The surface covered by this nanobody lay on a uracil-DNA glycosylase-like domain-containing protein from Actinomycetota. It comprised a helix and neighbouring loops, mixing hydrophobic side chains with polar groups and accessible backbone.

Target sequence: MEDALEQLDTLAARVRACTRCDDLLECRRRAVPGKGHPHTRVMVVSWCPEEADEAGDVPAGAGTVERLAASMPALTGPGRDELYVTGLIKCVPRTGGAVRAPRADEQEHCFEYLSREISITTPHWILTVGEETSRFLLRKLFRDLPHREGESLELRVFDNPAFKVVPVATPEEIAGREAREQKAYRDRLRALAQRMGI

Starting nanobody: EVQLVESGGGVVQPGGSLRLSCVASRIDDGTRYMAWYRQTPGNQRDWLATILNRDRTKYADSVKGRFTVSRDNAKNTVYLQMNSLRPEDTALYYCRDLLFQYWGQGTLVTVSS

Backbone model:
Amino acid sequence: MEDALEQLDTLAARVRACTRCDDLLECRRRAVPGKGHPHTRVMVVSWCPEEADEAGDVPAGAGTVERLAASMPALTGPGRDELYVTGLIKCVPRTGGAVRAPRADEQEHCFEYLSREISITTPHWILTVGEETSRFLLRKLFRDLPHREGESLELRVFDNPAFKVVPVATPEEIAGREAREQKAYRDRLRALAQRMGI
Amino acid sequence: EVQLVESGGGVVQPGGSLRLSCVASRIDDGTRYMAWYRQTPGNQRDWLATILNRDRTKYADSVKGRFTVSRDNAKNTVYLQMNSLRPEDTALYYCRDLLFQYWGQGTLVTVSS
């Protein structure tokens, strides 16, 4: 029986050594794997690593989770150690030194690593941070869902017998709202955390 | 892309047993969340059992204790052992990849005298 921690260590090494996207290989400072509890109940998935994530021994999306904790305190303190934190994309995409959006082919190539992270950790809950992350993963994991273009996905629970996916807003999207709406959103996140047992 | 092929269906008397197989033909390698469903005419597909990584399993109340899901990784095969079959178990049985939501074609199980 292979240890989940050992499988995640092997996967992280594959991520660090990845050369599948020529443009990302040329522009990244280093690939940034996910990190966290090998038997997590809750996985948090961001879009891409931030530039600060490339400098340290932190998972892709670490800074996003830290800022999100202002609205969802369960993501910090003792509960933080129970999480698995990662990005859909494991590299910071750049053009001419400036951060850019990842291309569709880069997204498709990198999804293989996330699918392995999910399979190894078997989370009950997957929080997808931001609209791009959420729409990509729902298209991959809930392919037959009806939806209308522009329809809000925010805090909806999408489930099957194995796991649930919940889209959440980025810290930046929350901060851009009126104070009353920010409070309402934080209250909904607190209720969500209670449902997830964090 | 994943192709899933079920087999092992047939006609069996009440109280009997059958073992269904689901073979995954996979173009790219990976660990899968696999599940069994069944469908009667005019109804939605009902979830029966799930097998996760490290052979963790879950069952619907309607089949718990009678059905067992298992996996042979060397053969890329998931099994559904069905015991103490009843006429209401008559259905088309499907396997499903829950991570990528692929379905098999189904295999028919008929429980009748």

Both chains are numbered sequentially, without an antibody numbering scheme. All structures were computed, and each reported effect rests on a model's assessment of the interface, not on measurement.

Initially, the binder's CDR3 lay against the target's Phe111, Ser115 and Leu141 to Arg143. CDR1 met the helix at Ile118 and Ser119, while CDR2 and framework Trp47 reached Pro161 and Ala162. Each design was compared with the parent, the best design up to that point.

## Design 1: CDR2 and CDR3

K58N+F100Y left predicted binding essentially unchanged. The binder's Lys58 had hydrogen-bonded to the backbone of target Pro161, which the shorter asparagine only grazed. Tyr100 gained a hydrogen bond to target Ser115 but lost phenylalanine's packing on Phe111 and backbone bond to Arg143. Gains and losses may have cancelled, and the parent stayed.

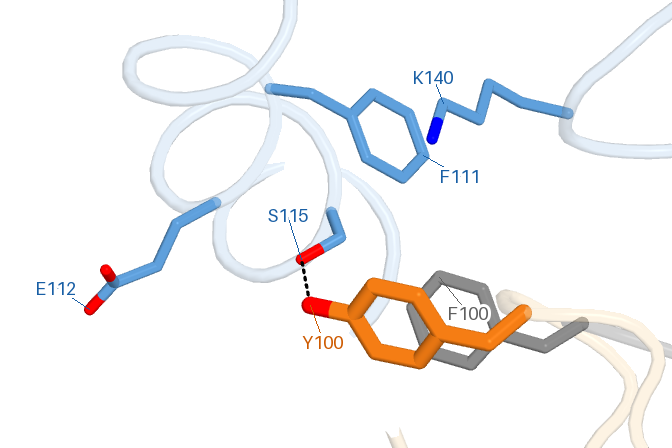
F100Y beside target Phe111, Glu112, Ser115 and Lys140, with the old side chain gray, the new one orange and target residues blue. Dashes in these pictures mark polar contacts in a single prediction; the discussion ignores those that don't recur across predictions.

## Design 2: position 33

Y33L was predicted to bind far better. In CDR1, Tyr33 had hydrogen-bonded to the target's Ile118 backbone and packed against Ile118, Thr122, Ala162 and Phe163. Leucine kept only Phe163. Lost contacts cannot explain a gain, but the large ring may have fitted this mostly hydrophobic patch poorly. This design became the parent.

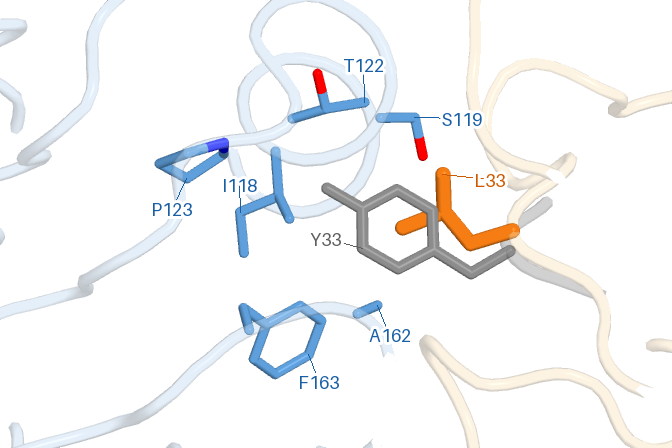
Y33L with target Ile118, Ser119, Thr122, Ala162 and Phe163.

## Design 3: all three loops

D28N+G30R+N53T+L99Y was expected to reduce affinity greatly. No reliable complex emerged. In the parent, binder Asp28 had formed a salt bridge with target Arg116, Asn53 had bonded to the Ile120 backbone, and Gly30 had lacked a stable contact. Binder Leu99 had nestled against Ser115, Ile118, Leu141 and Phe163. No single substitution could be blamed, and none was kept.

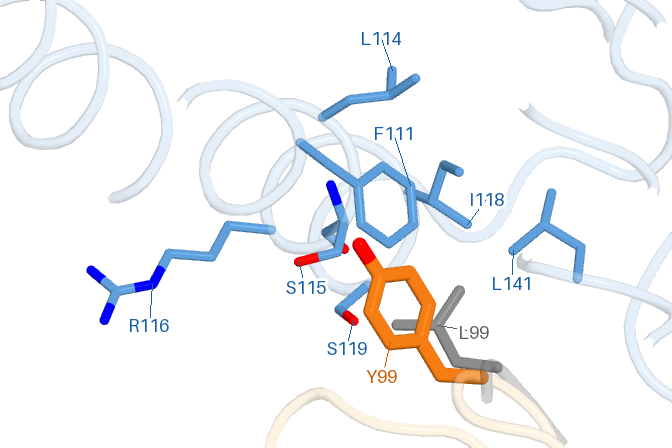
L99Y laid onto the parent's pose, near target Phe111, Ser115, Ile118 and Leu141.

## Design 4: positions 32 and 101

With R32Y+Q101S, predicted binding improved. Binder position 32 made no lasting contact as either residue. Gln101 had bonded to the target's Leu141 backbone and packed on Leu141 and Arg143, whereas serine merely brushed that loop. Binder Leu98 gained packing on target Asn160. A smaller residue perhaps let CDR3 settle, though neither substitution was tested alone. Both were carried forward.

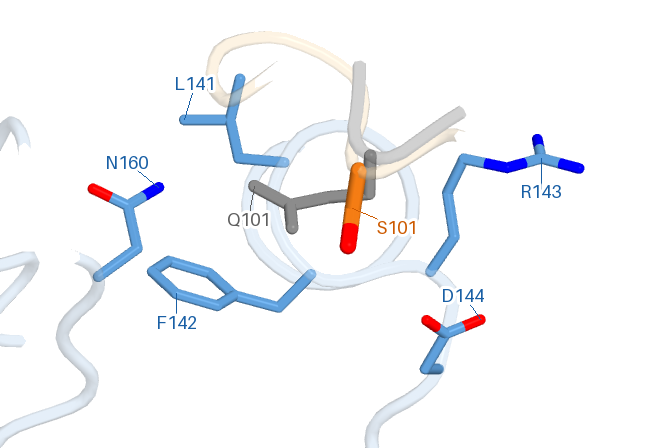
Q101S beside target Leu141 to Asp144 and Asn160.

## Design 5: position 28

Predicted affinity was about the same with D28T. In this parent, CDR1's Asp28 had no persistent partner, and threonine only skimmed target Glu112. Binder Ser101 gained packing on target Phe142, while Arg54 lost its packing on target His39. The charge at position 28 appeared dispensable here, and the parent was retained.

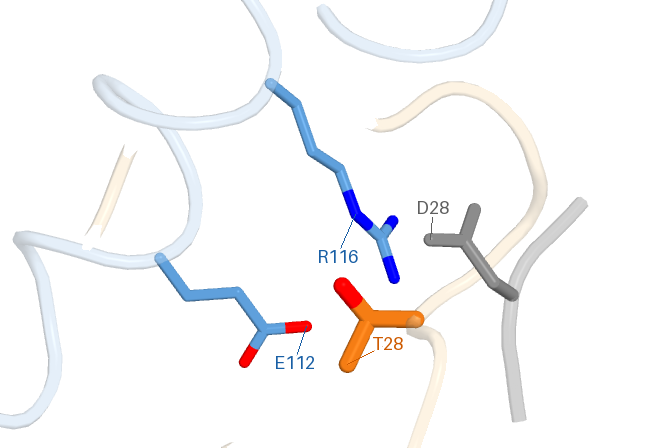
D28T near target Glu112 and Arg116, with the old binder laid onto the new pose.

## Design 6: positions 33 and 101

L33F+S101Q was much less likely to bind, by the model. Binder Phe33 extended leucine's Phe163 contact to target Ile118, Ser119, Thr122 and Ala162. Gln101 again bonded to the target's Leu141 backbone, but binder Leu98 lost Asn160. The added contacts did not explain the decline, although restoring bulk at both positions may have strained the fit. The pair was dropped.

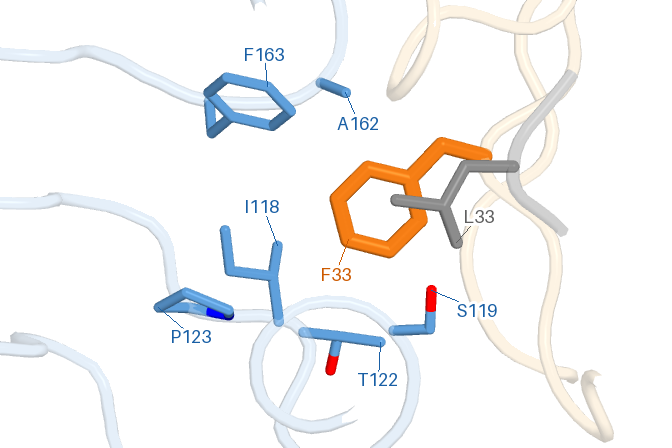
L33F with target Ile118, Ser119, Thr122, Ala162 and Phe163.

## Design 7: CDR1 and position 100

D28T+D29Y+L33H+F100Q was expected to enhance affinity. Binder Thr28 lay at the fringe, by target Glu112 and Arg116. Tyr29 traded aspartate's salt bridge with Arg116 for packing on Ser115 and Arg116, plus a backbone hydrogen bond to Ser119. His33, with a smaller ring than phenylalanine, added target Ile118, Ser119 and Thr122 to the Phe163 contact.

In CDR3, Gln100 kept phenylalanine's packing on target Phe111 and hydrogen-bonded to Ser115 and Arg143. Glutamine's methylenes and amide plausibly suited this partly polar site. Credit could not be divided, and all four substitutions entered the parent.

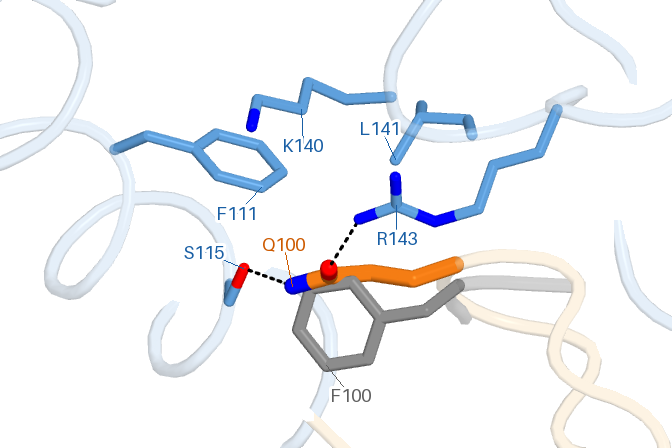
F100Q among target Phe111, Ser115, Lys140, Leu141 and Arg143.

## Design 8: positions 98 and 99

L98F+L99N was predicted to bind far worse. The model could not place the binder with confidence. Its Leu98 had packed along target Asn160 to Ala162, with a backbone bond to Asn160, and Leu99 had rested on Ser115, Ile118 and Ser119. Added bulk at one leucine or polarity at the other could have spoiled this packing. The parent stood.

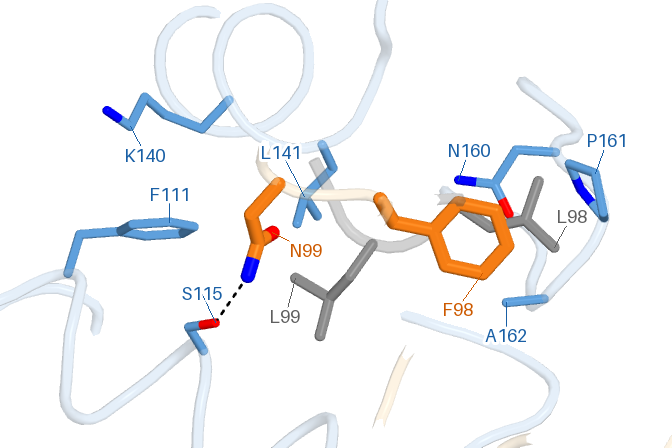
L98F+L99N near target Ser115, Leu141, Asn160, Pro161 and Ala162.

## Design 9: positions 50 and 100

Predicted affinity was lower with T50V+Q100W. In CDR2, Val50 packed on target Pro161, which threonine had scarcely reached. Trp100 spread over target Phe111, Glu112, Ser115 and Lys140 but gave up glutamine's side-chain hydrogen bonds. Binder Tyr29 also lost Ser115 and Ser119, and His33 lost Ile118, suggesting that CDR1 had shifted. Neither substitution was kept.

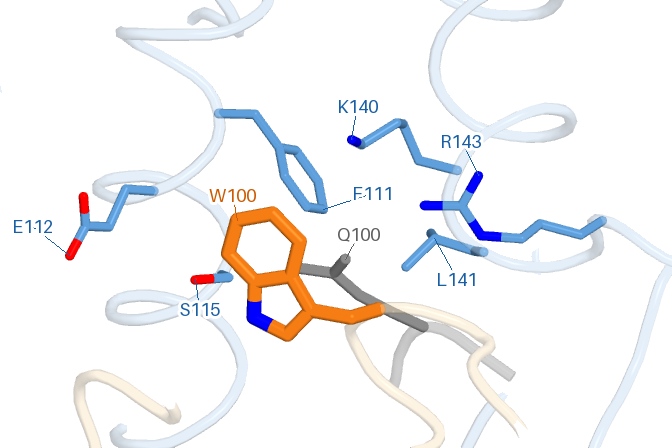
Q100W with target Phe111, Glu112, Ser115, Lys140 and Arg143.

## Design 10: position 99

L99F sharply reduced predicted binding. Binder Leu99 had packed against the target helix at Ser115, Ile118 and Ser119, and with phenylalanine no dependable pose remained. Both residues are hydrophobic, so this site seemed to need leucine's size and branched shape as well. Leucine stayed.

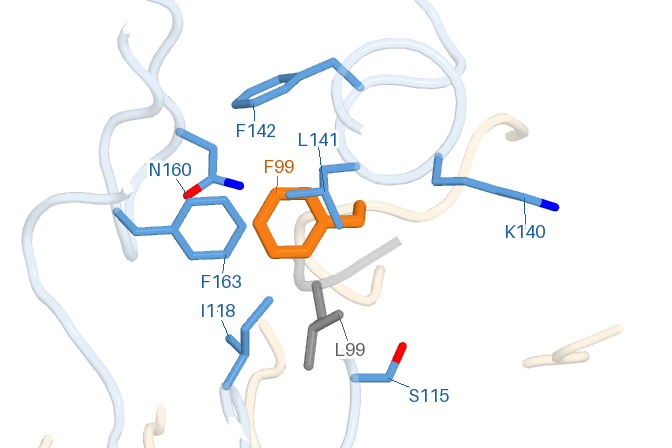
L99F laid onto the parent's pose, near target Ser115, Ile118, Leu141 and Phe163.

## Design 11: positions 31 and 57

T31I+T57K was more likely to bind, by the model. Neither binder position, in CDR1 and CDR2 respectively, touched the target consistently before or after. Contacts therefore offered no explanation, though an effect on loop shape was possible. This design became the parent.

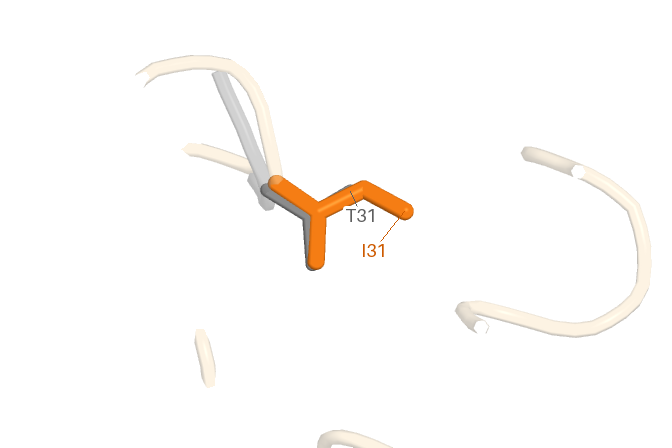
T31I, with no target residue close enough to be drawn.

## Design 12: positions 29 and 99

Y29I+L99S gave much lower predicted affinity. Its placement on the target was uncertain. Binder Tyr29 and Leu99 had both leaned on the target helix around Ser115 and Ser119. Losing the ring, shrinking leucine to a polar serine, or both may have removed that support. The parent was unchanged.

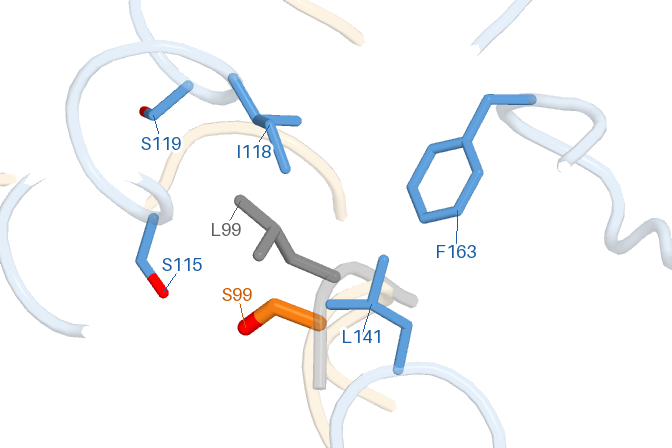
L99S laid onto the parent's pose, near target Ser115, Ile118, Ser119 and Phe163.

## Design 13: position 29

Y29F was predicted to bind far worse. Binder Phe29 packed on target Glu112 and Ser115, losing tyrosine's Arg116 packing and backbone bond to Ser119. Binder His33 lost Ile118 and Thr122, and Leu52 lost Thr122, despite some new contacts elsewhere. The hydroxyl had no identified bonding partner, but may have helped orient the ring and CDR1. Tyrosine was retained.

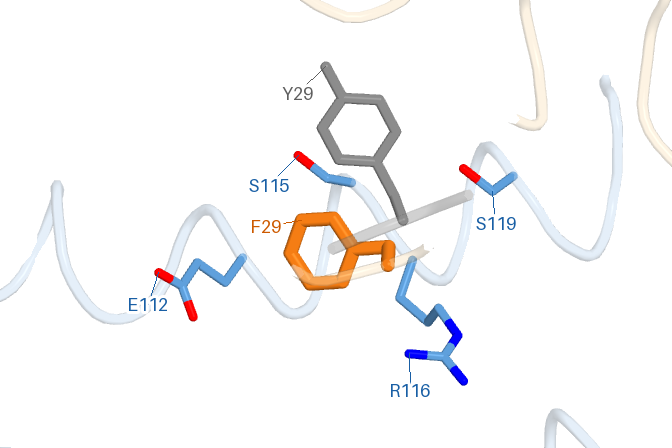
Y29F beside target Glu112, Ser115, Arg116 and Ser119.

## Design 14: positions 52 and 101

L52G+S101T was expected to reduce affinity severely. The binder had no convincing pose. Its Leu52 had covered target Thr122 and Ala162, while Ser101 had bonded to the Leu141 backbone and packed on Phe142 and Arg143. Glycine removed a hydrophobic side chain and threonine added a branch, and either might have been responsible. Both were discarded.

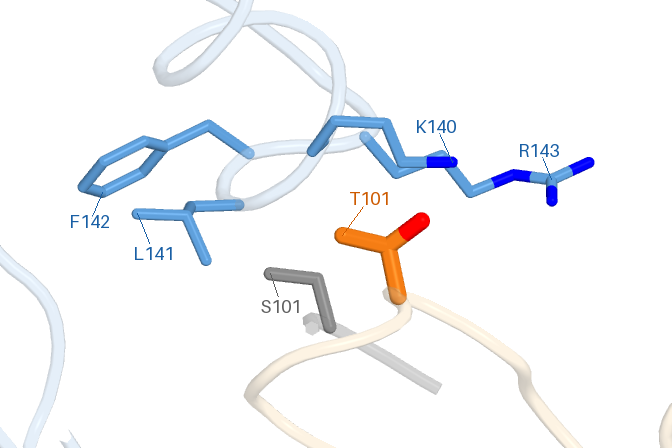
S101T beside target Lys140, Leu141, Phe142 and Arg143.

## Design 15: position 33

Predicted binding fell steeply with H33D. Binder His33 had packed on target Ile118, Ser119, Thr122 and Phe163, a patch that aspartate hardly reached. Binder Tyr29 lost its bond to Ser119, and Arg96 its salt bridge with target Asp144, although some packing appeared elsewhere. A short, charged side chain probably suited these largely nonpolar surroundings poorly. Histidine stayed.

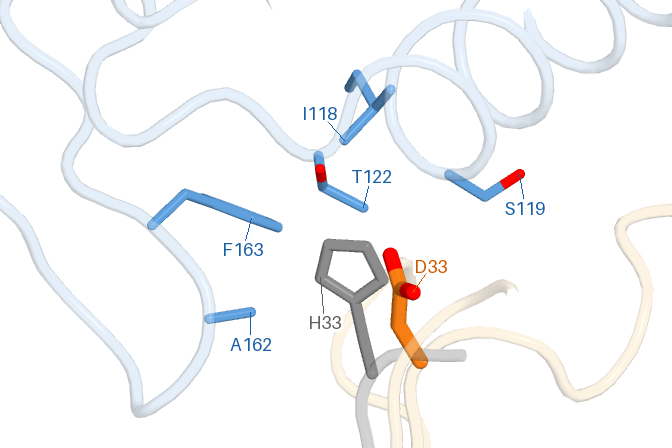
H33D with target Ile118, Ser119, Thr122, Ala162 and Phe163.

## Design 16: positions 33 and 99

H33Q+L99Y was far less likely to bind, by the model. No trustworthy complex was obtained. Binder His33 and Leu99 had both packed on target Ile118 and Ser119. An aromatic residue at 99 had been enough to upset the pose in design 10, so glutamine's own effect remained unknown. The parent was kept.

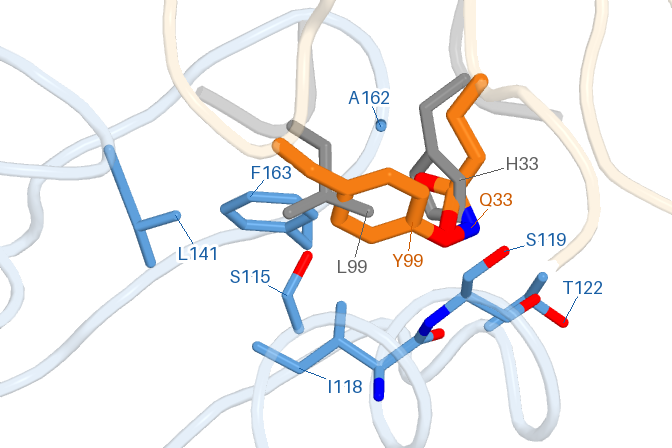
H33Q+L99Y near target Ser115, Ile118, Ser119, Thr122 and Phe163.

## What the target asked of a binder

The best overall was design 11, carrying D28T+D29Y+T31I+R32Y+Y33H+T57K+F100Q+Q101S. It had a confidently modelled interface and was predicted to bind far better than the starting nanobody.

Final nanobody: EVQLVESGGGVVQPGGSLRLSCVASRITYGIYHMAWYRQTPGNQRDWLATILNRDRKKYADSVKGRFTVSRDNAKNTVYLQMNSLRPEDTALYYCRDLLQSYWGQGTLVTVSS

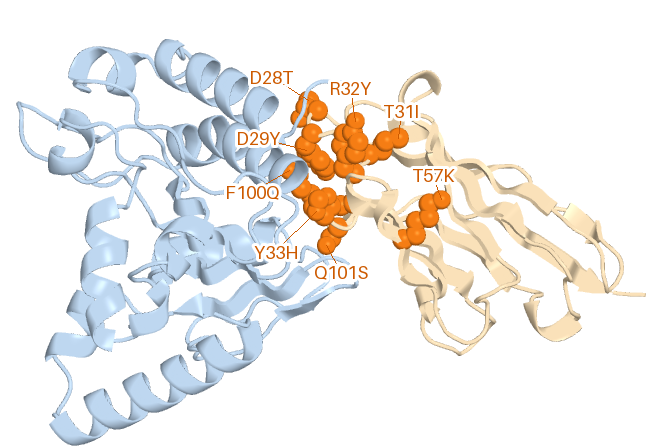
The final complex, with the target pale blue, the binder pale orange and side chains that differ from the start as orange spheres.

Along the target helix, the predictions favored tyrosine at binder position 29, leucine at 99, and a medium-sized, uncharged residue such as histidine or leucine at 33. They also favored designs with Gln100 between target Ser115 and Arg143 and a small Ser101 beside Leu141, though these substitutions arrived with others. Binder Leu52 and Leu98 covered the target's Ala162 region and appeared worth preserving, as did the Arg96 salt bridge to target Asp144, which was never tested directly.

The predictions disfavored phenylalanine at 29, aspartate or a large aromatic ring at 33, and every design that replaced Leu99. Side chains that fitted closely seemed to matter more than additional contacts.